# Reading a Helical Binder Against a MazG-Family dUTPase

The target is a dimeric dUTPase from Salimicrobium, a member of the all-alpha-NTP-PPase (MazG) superfamily; the sequence used here may be one domain of it. Enzymes of this kind break down dUTP, which helps keep uracil out of DNA.

Target sequence: MNLTELYEIQGGLDYHIRDRKGLQDEDLMKEKVLALYVELGELANEWRRFKFWSEDQTPRRQKMLEEYADCFSFILSLGLEGVIPMEASETGAFEAETITQQFNALFRQLSAFDDLKSKRNYIILFDLFRGLGKMLCFTEEEIETAYKTKNLENHLRQRNGY

The starting design is a minibinder of 87 residues.

Starting design: GEEELKREAEEGQEEILELKKELLKEGVESEEGKEKLKKILEIVIRVMQKIKNYPQMRLMFKVVAMKIARGQKQLYREVGEALESVR

This is the structural model for those sequences.
Amino acid sequence: MNLTELYEIQGGLDYHIRDRKGLQDEDLMKEKVLALYVELGELANEWRRFKFWSEDQTPRRQKMLEEYADCFSFILSLGLEGVIPMEASETGAFEAETITQQFNALFRQLSAFDDLKSKRNYIILFDLFRGLGKMLCFTEEEIETAYKTKNLENHLRQRNGY
Amino acid sequence: GEEELKREAEEGQEEILELKKELLKEGVESEEGKEKLKKILEIVIRVMQKIKNYPQMRLMFKVVAMKIARGQKQLYREVGEALESVR
């Protein structure tokens, strides 16, 4: 997975959105943080196994991969917004003992990043997110393909206004 | 080598920032402002071409340049278009 390439791809989408919506003067960090909270929740909802009350706890792999790609888009976009993109030499992955714990750690770290938007907090957030992908059994190839597919769909929606 | 190119990119970023400050004082529609805008675009293109073989350095320069450009609508659009065209 070439992170530099993915940041370039995300930067193109971010530029077009900001230009078309007239958002050149806006600091969108807080809105992107909220969007990531929402997408993480949607990812957990497709994983389903935390729903101890439900008769249907079967993970929905394809939908999870799509939601993971949505999360990944905002992870990349946060790095660009804060001028703190992840470098290949800084990559890692943090894995808790369970997927439920991993989700909870991600929500805590996103809150910590929102409180202090440092490169260090961004790296920890990114490492936890990569750890989640490994625990969900996604390959880097699957993640990259899903991301690029979603990015293209987002570009088309911006052009078409849908 | 690489260290020299990194220094040149950083100097280009600083120069773009100073030109933007002057552009905002002069007004983007003035002759002086338009001259500053042209100089900013020339620096963007020049630096990107010099660092074409250093993908991480190119990414960082783009991110900083776009951040600097966010304070003015026409500047933002033209810098964004230049960065997309220069490959």
């Amino acid at each position: 997975m070439n992170l530099t390439e993915l940041y370039e791809i995300q930067g193109g989408l971010d530029y077009h959105i900001r230009d078309r919506k007239g958002l050149q003067d806006e600091d969108l960090m807080k809105e992107k943080v909220l969007a990531l909270y929402v997408e993480l929740g949607e990812l957990a909802n497709e994983w389903r196994r935390f729903k101890f009350w439900s008769e249907d706890q079967t993970p929905r792999r394809q939908k999870m991969l799509e939601e993971y790609a949505d999360c990944f888009s905002f992870i990349l976009s946060l790095g660009l917004e804060g001028v703190i993109p992840m470098e290949a030499s800084e990559t890692g992955a943090f894995e808790a003992e369970t997927i439920t714990q991993q989700f909870n750690a991600l929500f805590r770290q996103l809150s910590a990043f929102d409180d202090l938007k440092s490169k260090r907090n961004y790296i920890i957030l990114f490492d936890l997110f990569r750890g989640l992908g490994k625990m969900l059994c996604f390959t880097e190839e699957e993640i990259e393909t899903a991301y690029k597919t979603k990015n293209l769909e987002n570009h088309l929606r911006q052009r078409n206004g849908y | 080598g690489e260290e020299e190119l990194k220094r040149e990119a950083e100097e280009g970023q600083e120069e773009i920032l100073e030109l933007k400050k002057e552009l905002l004082k002069e007004g983007v529609e003035s002759e002086e402002g338009k001259e500053k805008l042209k100089k900013i675009l020339e620096i963007v293109i020049r630096v990107m071409q010099k660092i074409k073989n250093y993908p991480q350095m190119r990414l960082m320069f783009k991110v900083v340049a776009m951040k600097i450009a966010r304070g003015q609508k026409q500047l933002y659009r033209e810098v964004g278009e230049a960065l997309e065209s220069v490959r």

The binder lays its third and fourth helices, and the loop between them, against the target. On helix 3, binder Leu59 packs on target Thr4, Tyr7, Glu8 and Pro85, while Met60 and Val63 cover Val83 and its neighbors. Binder Lys62 forms a salt bridge with target Glu8. In the loop, binder Arg70 pairs with target Glu81, although it also sits near the like-charged Arg18. On helix 4, binder Tyr76 packs among target Tyr15, Arg18, Asp19 and Gln24, and Arg77 forms a salt bridge with Asp19.

Everything here, structures and outcomes alike, is computed by a structure prediction model; no experiment has tested it.

Each round applies its substitutions to the current lead, the best-ranked design so far.

## Round 1: Ala65Val + Gly80Tyr

Binder Ala65, on helix 3, has no steady contact with the target. Gly80, on helix 4, has no side chain to offer and only grazes target Tyr15.

The pair comes out ahead in the prediction and becomes the current lead. Tyr80 now packs on target Gly12 and Tyr15, whereas Val65 still makes no steady contact. Some contacts disappear elsewhere, including Met60 on Val83 and a hydrogen bond from the backbone of Arg77 to Tyr15. The likely gain is the aromatic surface that Tyr80 adds beside Tyr15, though the two substitutions are not tested apart.

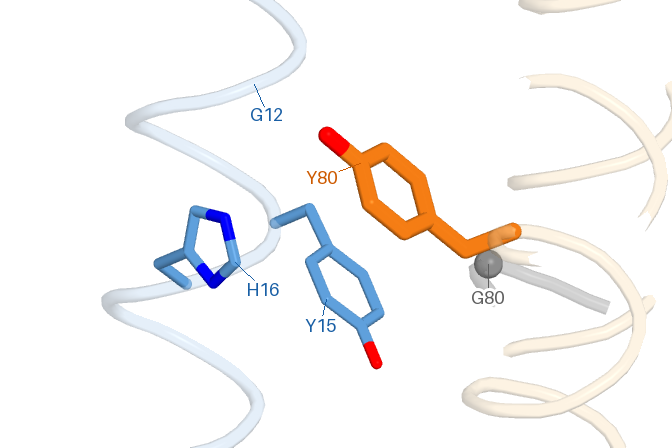
Gly80Tyr in close-up, with the old side chain gray, the new one orange, and the target's Gly12, Tyr15 and His16 blue. Throughout, dashed lines are the polar contacts of just the one model drawn; the discussion ignores those that don't recur across predictions.

## Round 2: Val63Ile + Gly71Glu + Arg77Lys

Binder Val63 packs on target Leu80 and Val83. Gly71, in the loop, lightly touches Asp25, and Arg77 holds its salt bridge with Asp19.

The calculation calls this set neutral, so the current lead stays. Ile63 keeps both old contacts and adds Pro85, Glu71 places a negative charge near target Asp25, and Lys77 preserves the salt bridge. A plausible reading is that little changes because Lys77 carries the same positive charge as arginine.

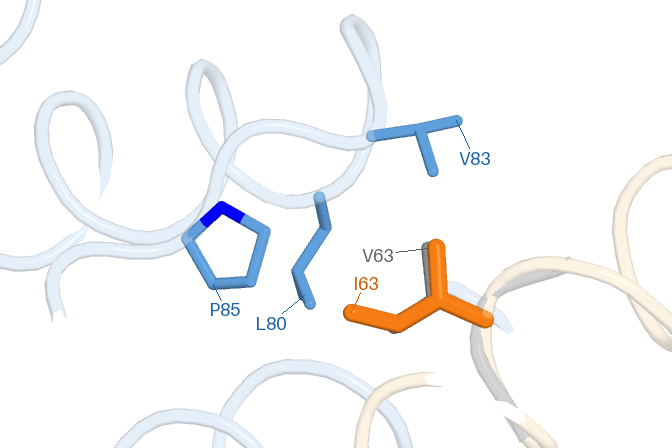
Val63Ile in close-up, with the target's Leu80, Val83 and Pro85.

## Round 3: Lys73Tyr + Arg77Tyr

Both positions lie on binder helix 4. Lys73 makes slight contact with target Asp19 and Gln24; Arg77 packs on Asp19 and forms a salt bridge with it.

Computed binding goes down sharply, and the lead is unchanged. Tyr73 touches the same two residues as lightly as before, but Tyr77 reaches only the edge of target Tyr15. Binder Tyr76 also loses its packing on Arg18. The missing charge pair with Asp19 probably contributes, since tyrosine cannot replace arginine's positive charge.

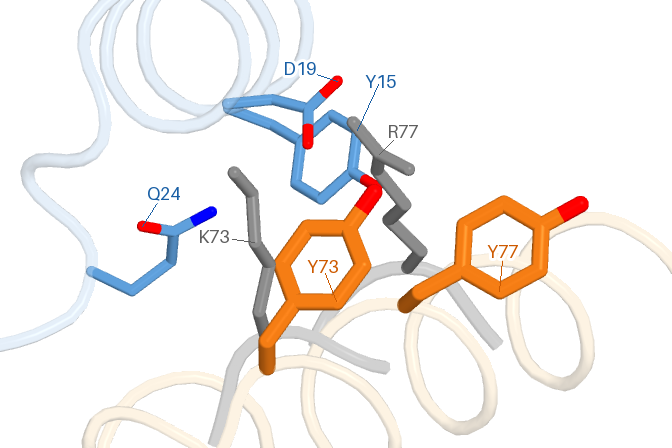
Arg77Tyr and Lys73Tyr in close-up, with the target's Tyr15, Asp19 and Gln24.

## Round 4: Gly71Gln + Gln72Glu

These neighbors sit in the binder's loop, and each makes only slight contact with target Asp25.

The substitutions are predicted to be neutral, and the current lead carries on. Gln71 still brushes Asp25, while Glu72 has no steady contact. With so little contact at stake on either side, a small effect is unsurprising.

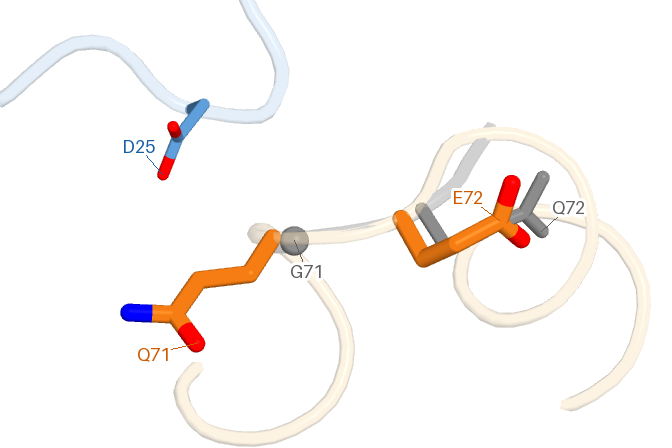
Gly71Gln and Gln72Glu in close-up, with the target's Asp25.

## Round 5: Pro55Lys + Gln56Glu + Leu59Lys

All three residues are on binder helix 3. Pro55 touches target Thr4 lightly, Gln56 hydrogen-bonds to Thr4 and packs on Glu87, and Leu59 packs on Thr4, Tyr7 and Pro85.

The trio ranks far worse and is set aside. The model finds no dependable placement for the variant, so its new contacts cannot be read. Replacing greasy Leu59 with a charged lysine is a likely problem, but the round does not isolate it from the other two changes.

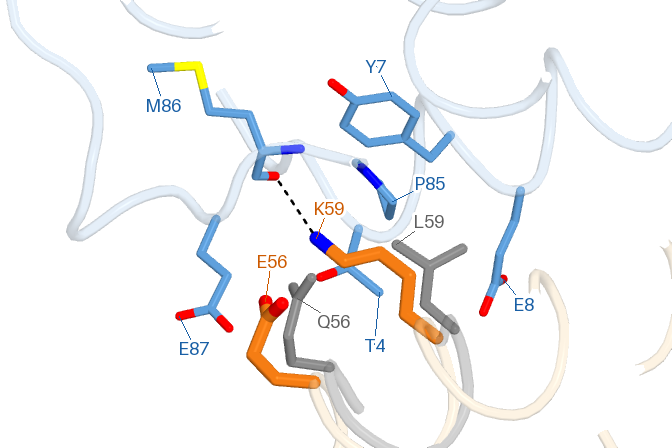
Leu59Lys and Gln56Glu in close-up, with the target's Thr4, Tyr7, Glu8, Pro85, Met86 and Glu87.

## Round 6: Leu59Val + Lys73Asp

Binder Leu59 again starts from its packing on target Thr4, Tyr7 and Pro85. Lys73 lies lightly against Asp19 and Gln24.

This pair is strongly disfavored by the calculation, leaving the lead in place. Val59 keeps Thr4 and Pro85 but loses Tyr7, and Asp73 keeps only a slight touch on Gln24. Nearby, Pro55 gains packing on Thr4 as Gln56 loses its hydrogen bond there. Valine is smaller than leucine, which may explain the lost contact with Tyr7; how much Lys73Asp adds to the drop is unknown.

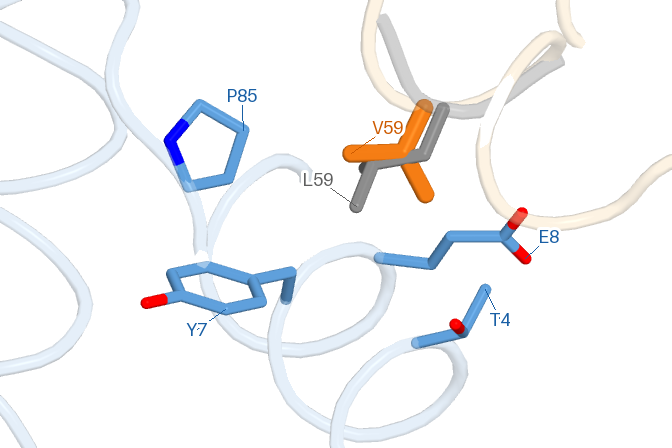
Leu59Val in close-up, with the target's Thr4, Tyr7, Glu8 and Pro85.

## Round 7: Arg70Lys + Arg77Ser

Binder Arg70 packs on target Arg18 and Gln24 and forms a salt bridge with Glu81. Arg77 does the same with Asp19 from helix 4.

The double substitution ranks worse, and the current lead holds. Lys70 keeps the salt bridge and the packing on Gln24, but not the packing on Arg18. Ser77 only skims Tyr15 and Asp19. Serine is short and uncharged, so the loss of the Asp19 salt bridge is a reasonable suspect.

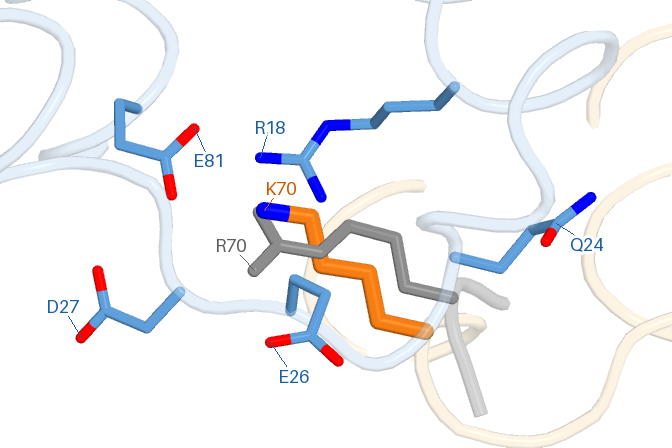
Arg70Lys in close-up, with the target's Arg18, Gln24, Glu26, Asp27 and Glu81.

## Round 8: Leu59Arg + Arg70Ser + Tyr80Ile

Three separate parts of the binder change here: Leu59 on target Thr4, Tyr7 and Pro85; Arg70 with its salt bridge to Glu81; and Tyr80 on Gly12 and Tyr15.

The combination comes out far behind in the prediction, so nothing is carried forward. As no trustworthy pose emerges, there are no new contacts to interpret. Putting a charge where Leu59 meets a largely greasy surface may hurt, but blame cannot be divided among the three.

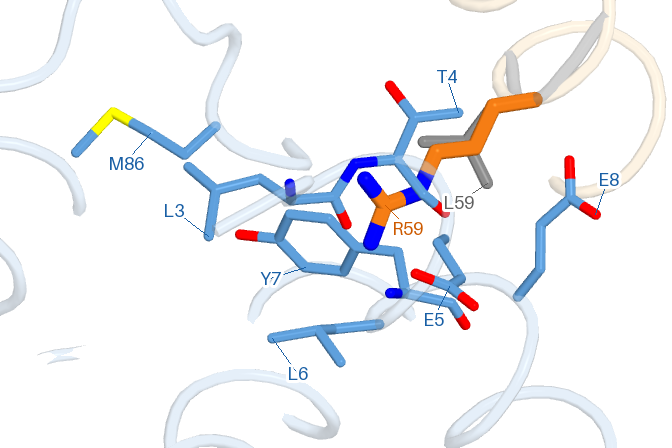
Leu59Arg in close-up, the variant laid onto the earlier design's pose, with the target's Leu3, Thr4, Glu5, Leu6, Tyr7, Glu8 and Met86.

## Round 9: Arg70Lys + Tyr76Leu + Tyr80Trp

Binder Arg70 packs on target Arg18 and Gln24 and pairs with Glu81. Tyr76 packs on Tyr15, Arg18 and Gln24, and Tyr80 on Gly12 and Tyr15.

Computed binding goes down, and the lead remains as it was. Lys70 retains the salt bridge but loses its packing, Leu76 loses Arg18, and Trp80 adds Gly11 to its old contacts. New contacts with Gln24 form from Gly71 and Lys73, while Arg77 no longer packs on Asp19. The extra reach of Trp80 evidently does not offset the rest, perhaps because Leu76 lacks tyrosine's aromatic ring.

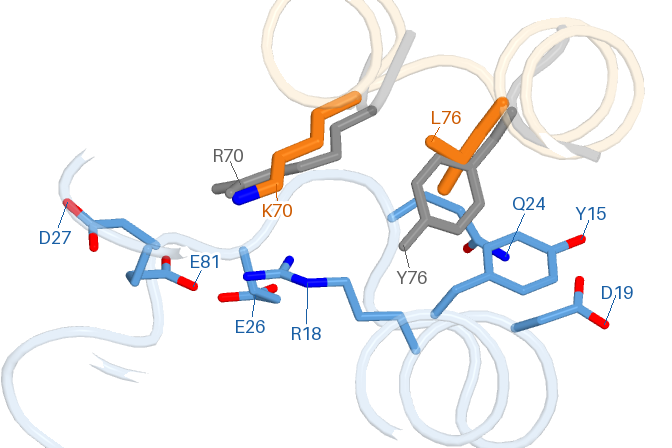
Arg70Lys and Tyr76Leu in close-up, with the target's Tyr15, Arg18, Asp19, Gln24, Glu26, Asp27 and Glu81.

## Round 10: Val64Tyr + Gln72Tyr + Arg77Phe

Binder Val64 and Gln72 make only slight contact, with target Val83 and Asp25 respectively. Arg77 holds the salt bridge with Asp19.

The set is predicted to be deleterious, and the lead stands. Tyr64 and Tyr72 touch the same residues no more firmly than before, and Phe77 just brushes Tyr15. The backbone of Gly71 gains hydrogen bonds to Gln24 and Asp25, yet the ranking still falls. Loss of the positive charge facing Asp19 is the likeliest contributor.

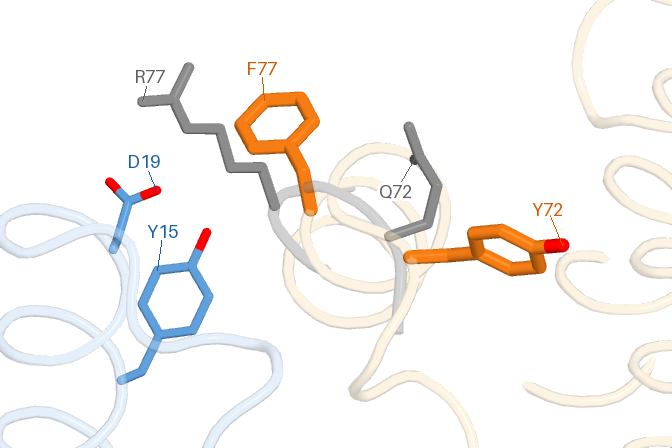
Arg77Phe and Gln72Tyr in close-up, with the target's Tyr15 and Asp19.

## Round 11: Met60Gln + Gln72Leu

Binder Met60 packs on target Pro85 from helix 3. Gln72 has its slight loop contact with Asp25.

The pair is disfavored, so the current lead is kept. Gln60 barely meets Pro85, and Leu72 touches Asp25 as weakly as glutamine did, although Lys73 now packs on Gln24. Polar glutamine is probably a poorer match than methionine for the greasy proline.

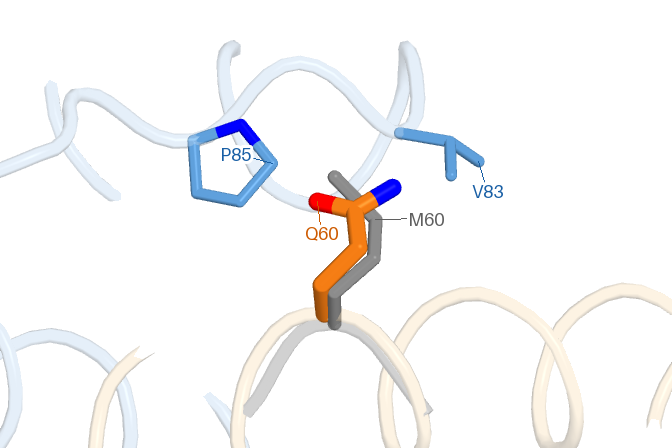
Met60Gln in close-up, with the target's Val83 and Pro85.

## Round 12: Arg70Val + Gly71Glu + Arg77Phe

Binder Arg70 and Arg77 supply salt bridges to target Glu81 and Asp19. Gly71, between them in sequence, only grazes Asp25.

The prediction places this design far behind, and it is dropped. Val70 still packs on Arg18 and Gln24 and gains a backbone-to-backbone hydrogen bond with Asp25, but Phe77 merely touches Tyr15. Lys67 picks up a salt bridge with Glu81, partly covering for Arg70. Losing two positive charges opposite acidic residues plausibly costs more than these gains return.

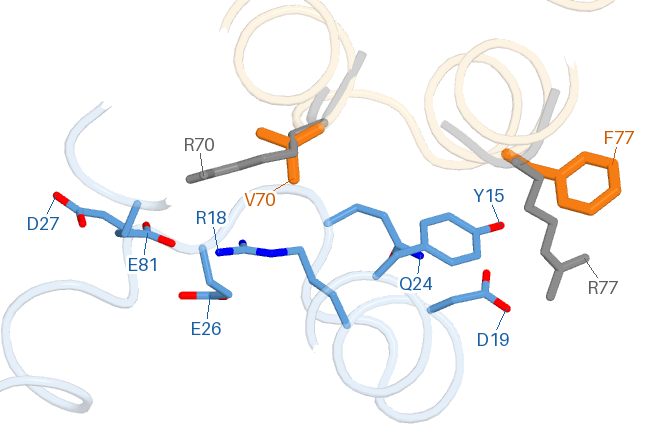
Arg70Val and Arg77Phe in close-up, with the target's Tyr15, Arg18, Asp19, Gln24, Glu26, Asp27 and Glu81.

## Round 13: Leu23Ile + Gln56Glu + Gln72Pro

Binder Leu23, on helix 1, has no steady target contact. Gln56 hydrogen-bonds to target Thr4 and packs on Glu87, and Gln72 lightly touches Asp25.

The trio is favored by the calculation and becomes the current lead. Glu56 still packs on Glu87, despite the like charge, and trades its bond to Thr4 for one to the backbone of Ala88. Pro72 makes no steady contact, while Gly71 forms a backbone-to-backbone hydrogen bond with Gln24. These mixed changes do not clearly explain the improvement, and no single substitution can claim it.

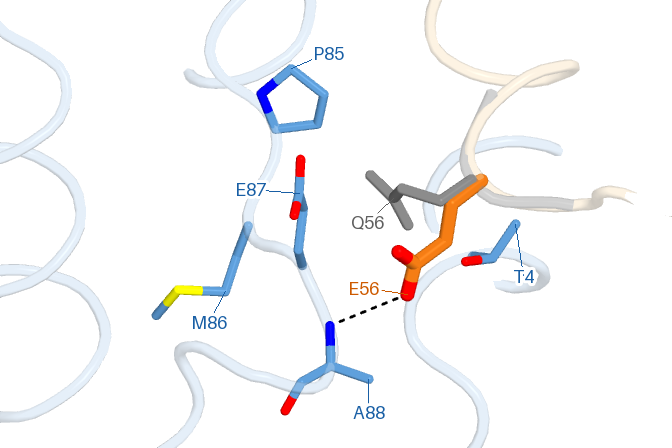
Gln56Glu in close-up, with the target's Thr4, Pro85, Met86, Glu87 and Ala88.

## Round 14: Tyr76Leu + Tyr80Ile

Both binder tyrosines are on helix 4. Tyr76 packs on target Tyr15, Arg18 and Gln24; Tyr80 packs on Tyr15.

Together the substitutions rank far worse, and the lead does not move. Leu76 keeps Tyr15 and Gln24 but loses Arg18, and Ile80 stays on Tyr15. Around them, Met66 comes off Tyr15, Arg77 no longer packs on Asp19, and Gly71 loses its bond to Gln24. Both changes remove an aromatic ring near Tyr15, which may weaken the packing there.

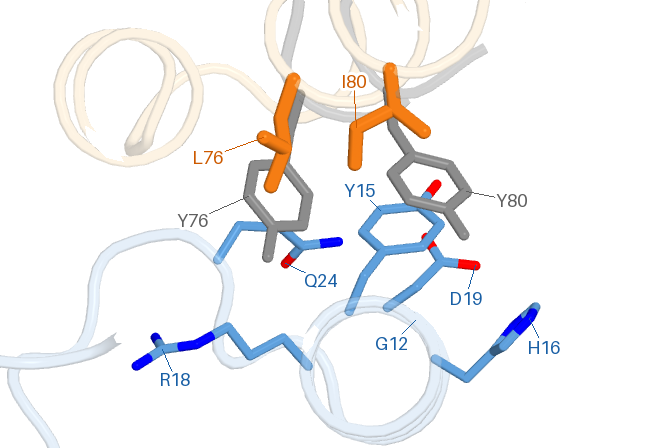
Tyr76Leu and Tyr80Ile in close-up, with the target's Gly12, Tyr15, His16, Arg18, Asp19 and Gln24.

## Round 15: Arg70Lys + Lys73Phe + Arg77Tyr

Binder Arg70 pairs with target Glu81, Lys73 packs on Gln24, and Arg77 pairs with Asp19.

Computed binding drops steeply, and the current lead is retained. The model gives no reliable pose, so the new side chains' contacts are unknown. Two positive charges disappear from a surface that faces target acids, a likely but unseparated cause.

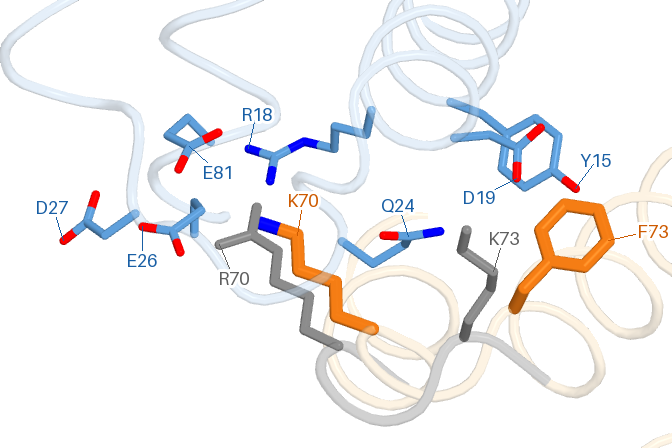
Arg70Lys and Lys73Phe in close-up, with the target's Tyr15, Arg18, Asp19, Gln24, Glu26, Asp27 and Glu81.

## The best design and what the target wants

The best design overall is the lead from Round 13, which also carries the substitutions of Round 1. It ranks far better than the starting design, and its predicted interface is confident.

Final design: GEEELKREAEEGQEEILELKKEILKEGVESEEGKEKLKKILEIVIRVMQKIKNYPEMRLMFKVVVMKIARGPKQLYREVYEALESVR

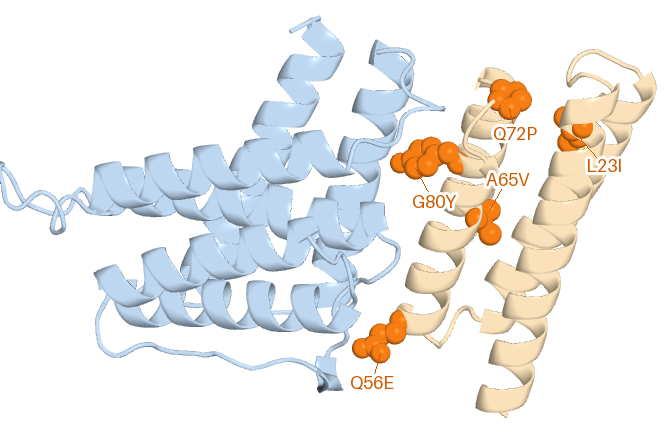
The whole final complex, with the target pale blue, the binder pale orange, and the side chains that differ from the start shown as orange spheres.

The predictions favor a greasy face on binder helix 3. Leucine at 59 suits target Thr4, Tyr7 and Pro85; lysine, arginine and valine there all appear in rounds that fall far behind, though always with other changes. Methionine at 60 looks better than glutamine against Pro85, and either valine or isoleucine seems acceptable at 63.

On helix 4, the predictions favor a positive charge at 77 to meet target Asp19. Lysine is tolerated in a neutral round, while serine, phenylalanine and tyrosine appear only in losing ones. Tyrosines at 76 and 80 suit the area around target Tyr15. Leucine at 76 and isoleucine at 80 fare poorly in combination, and a larger tryptophan at 80 shows no proven benefit.

Arginine at 70 is the safer choice beside target Glu81, although its replacements are never tested alone. Lysine at 73 also seems worth keeping, with the same caution. Loop positions 71 and 72 tolerate some changes, and glutamate at 56 appears in both a losing and a winning set, so its value depends on context or on its companions.

Above all, the predictions advise against putting charge at 59, removing the positive charge at 77, or trading away the helix 4 tyrosines for the sake of minor contacts elsewhere.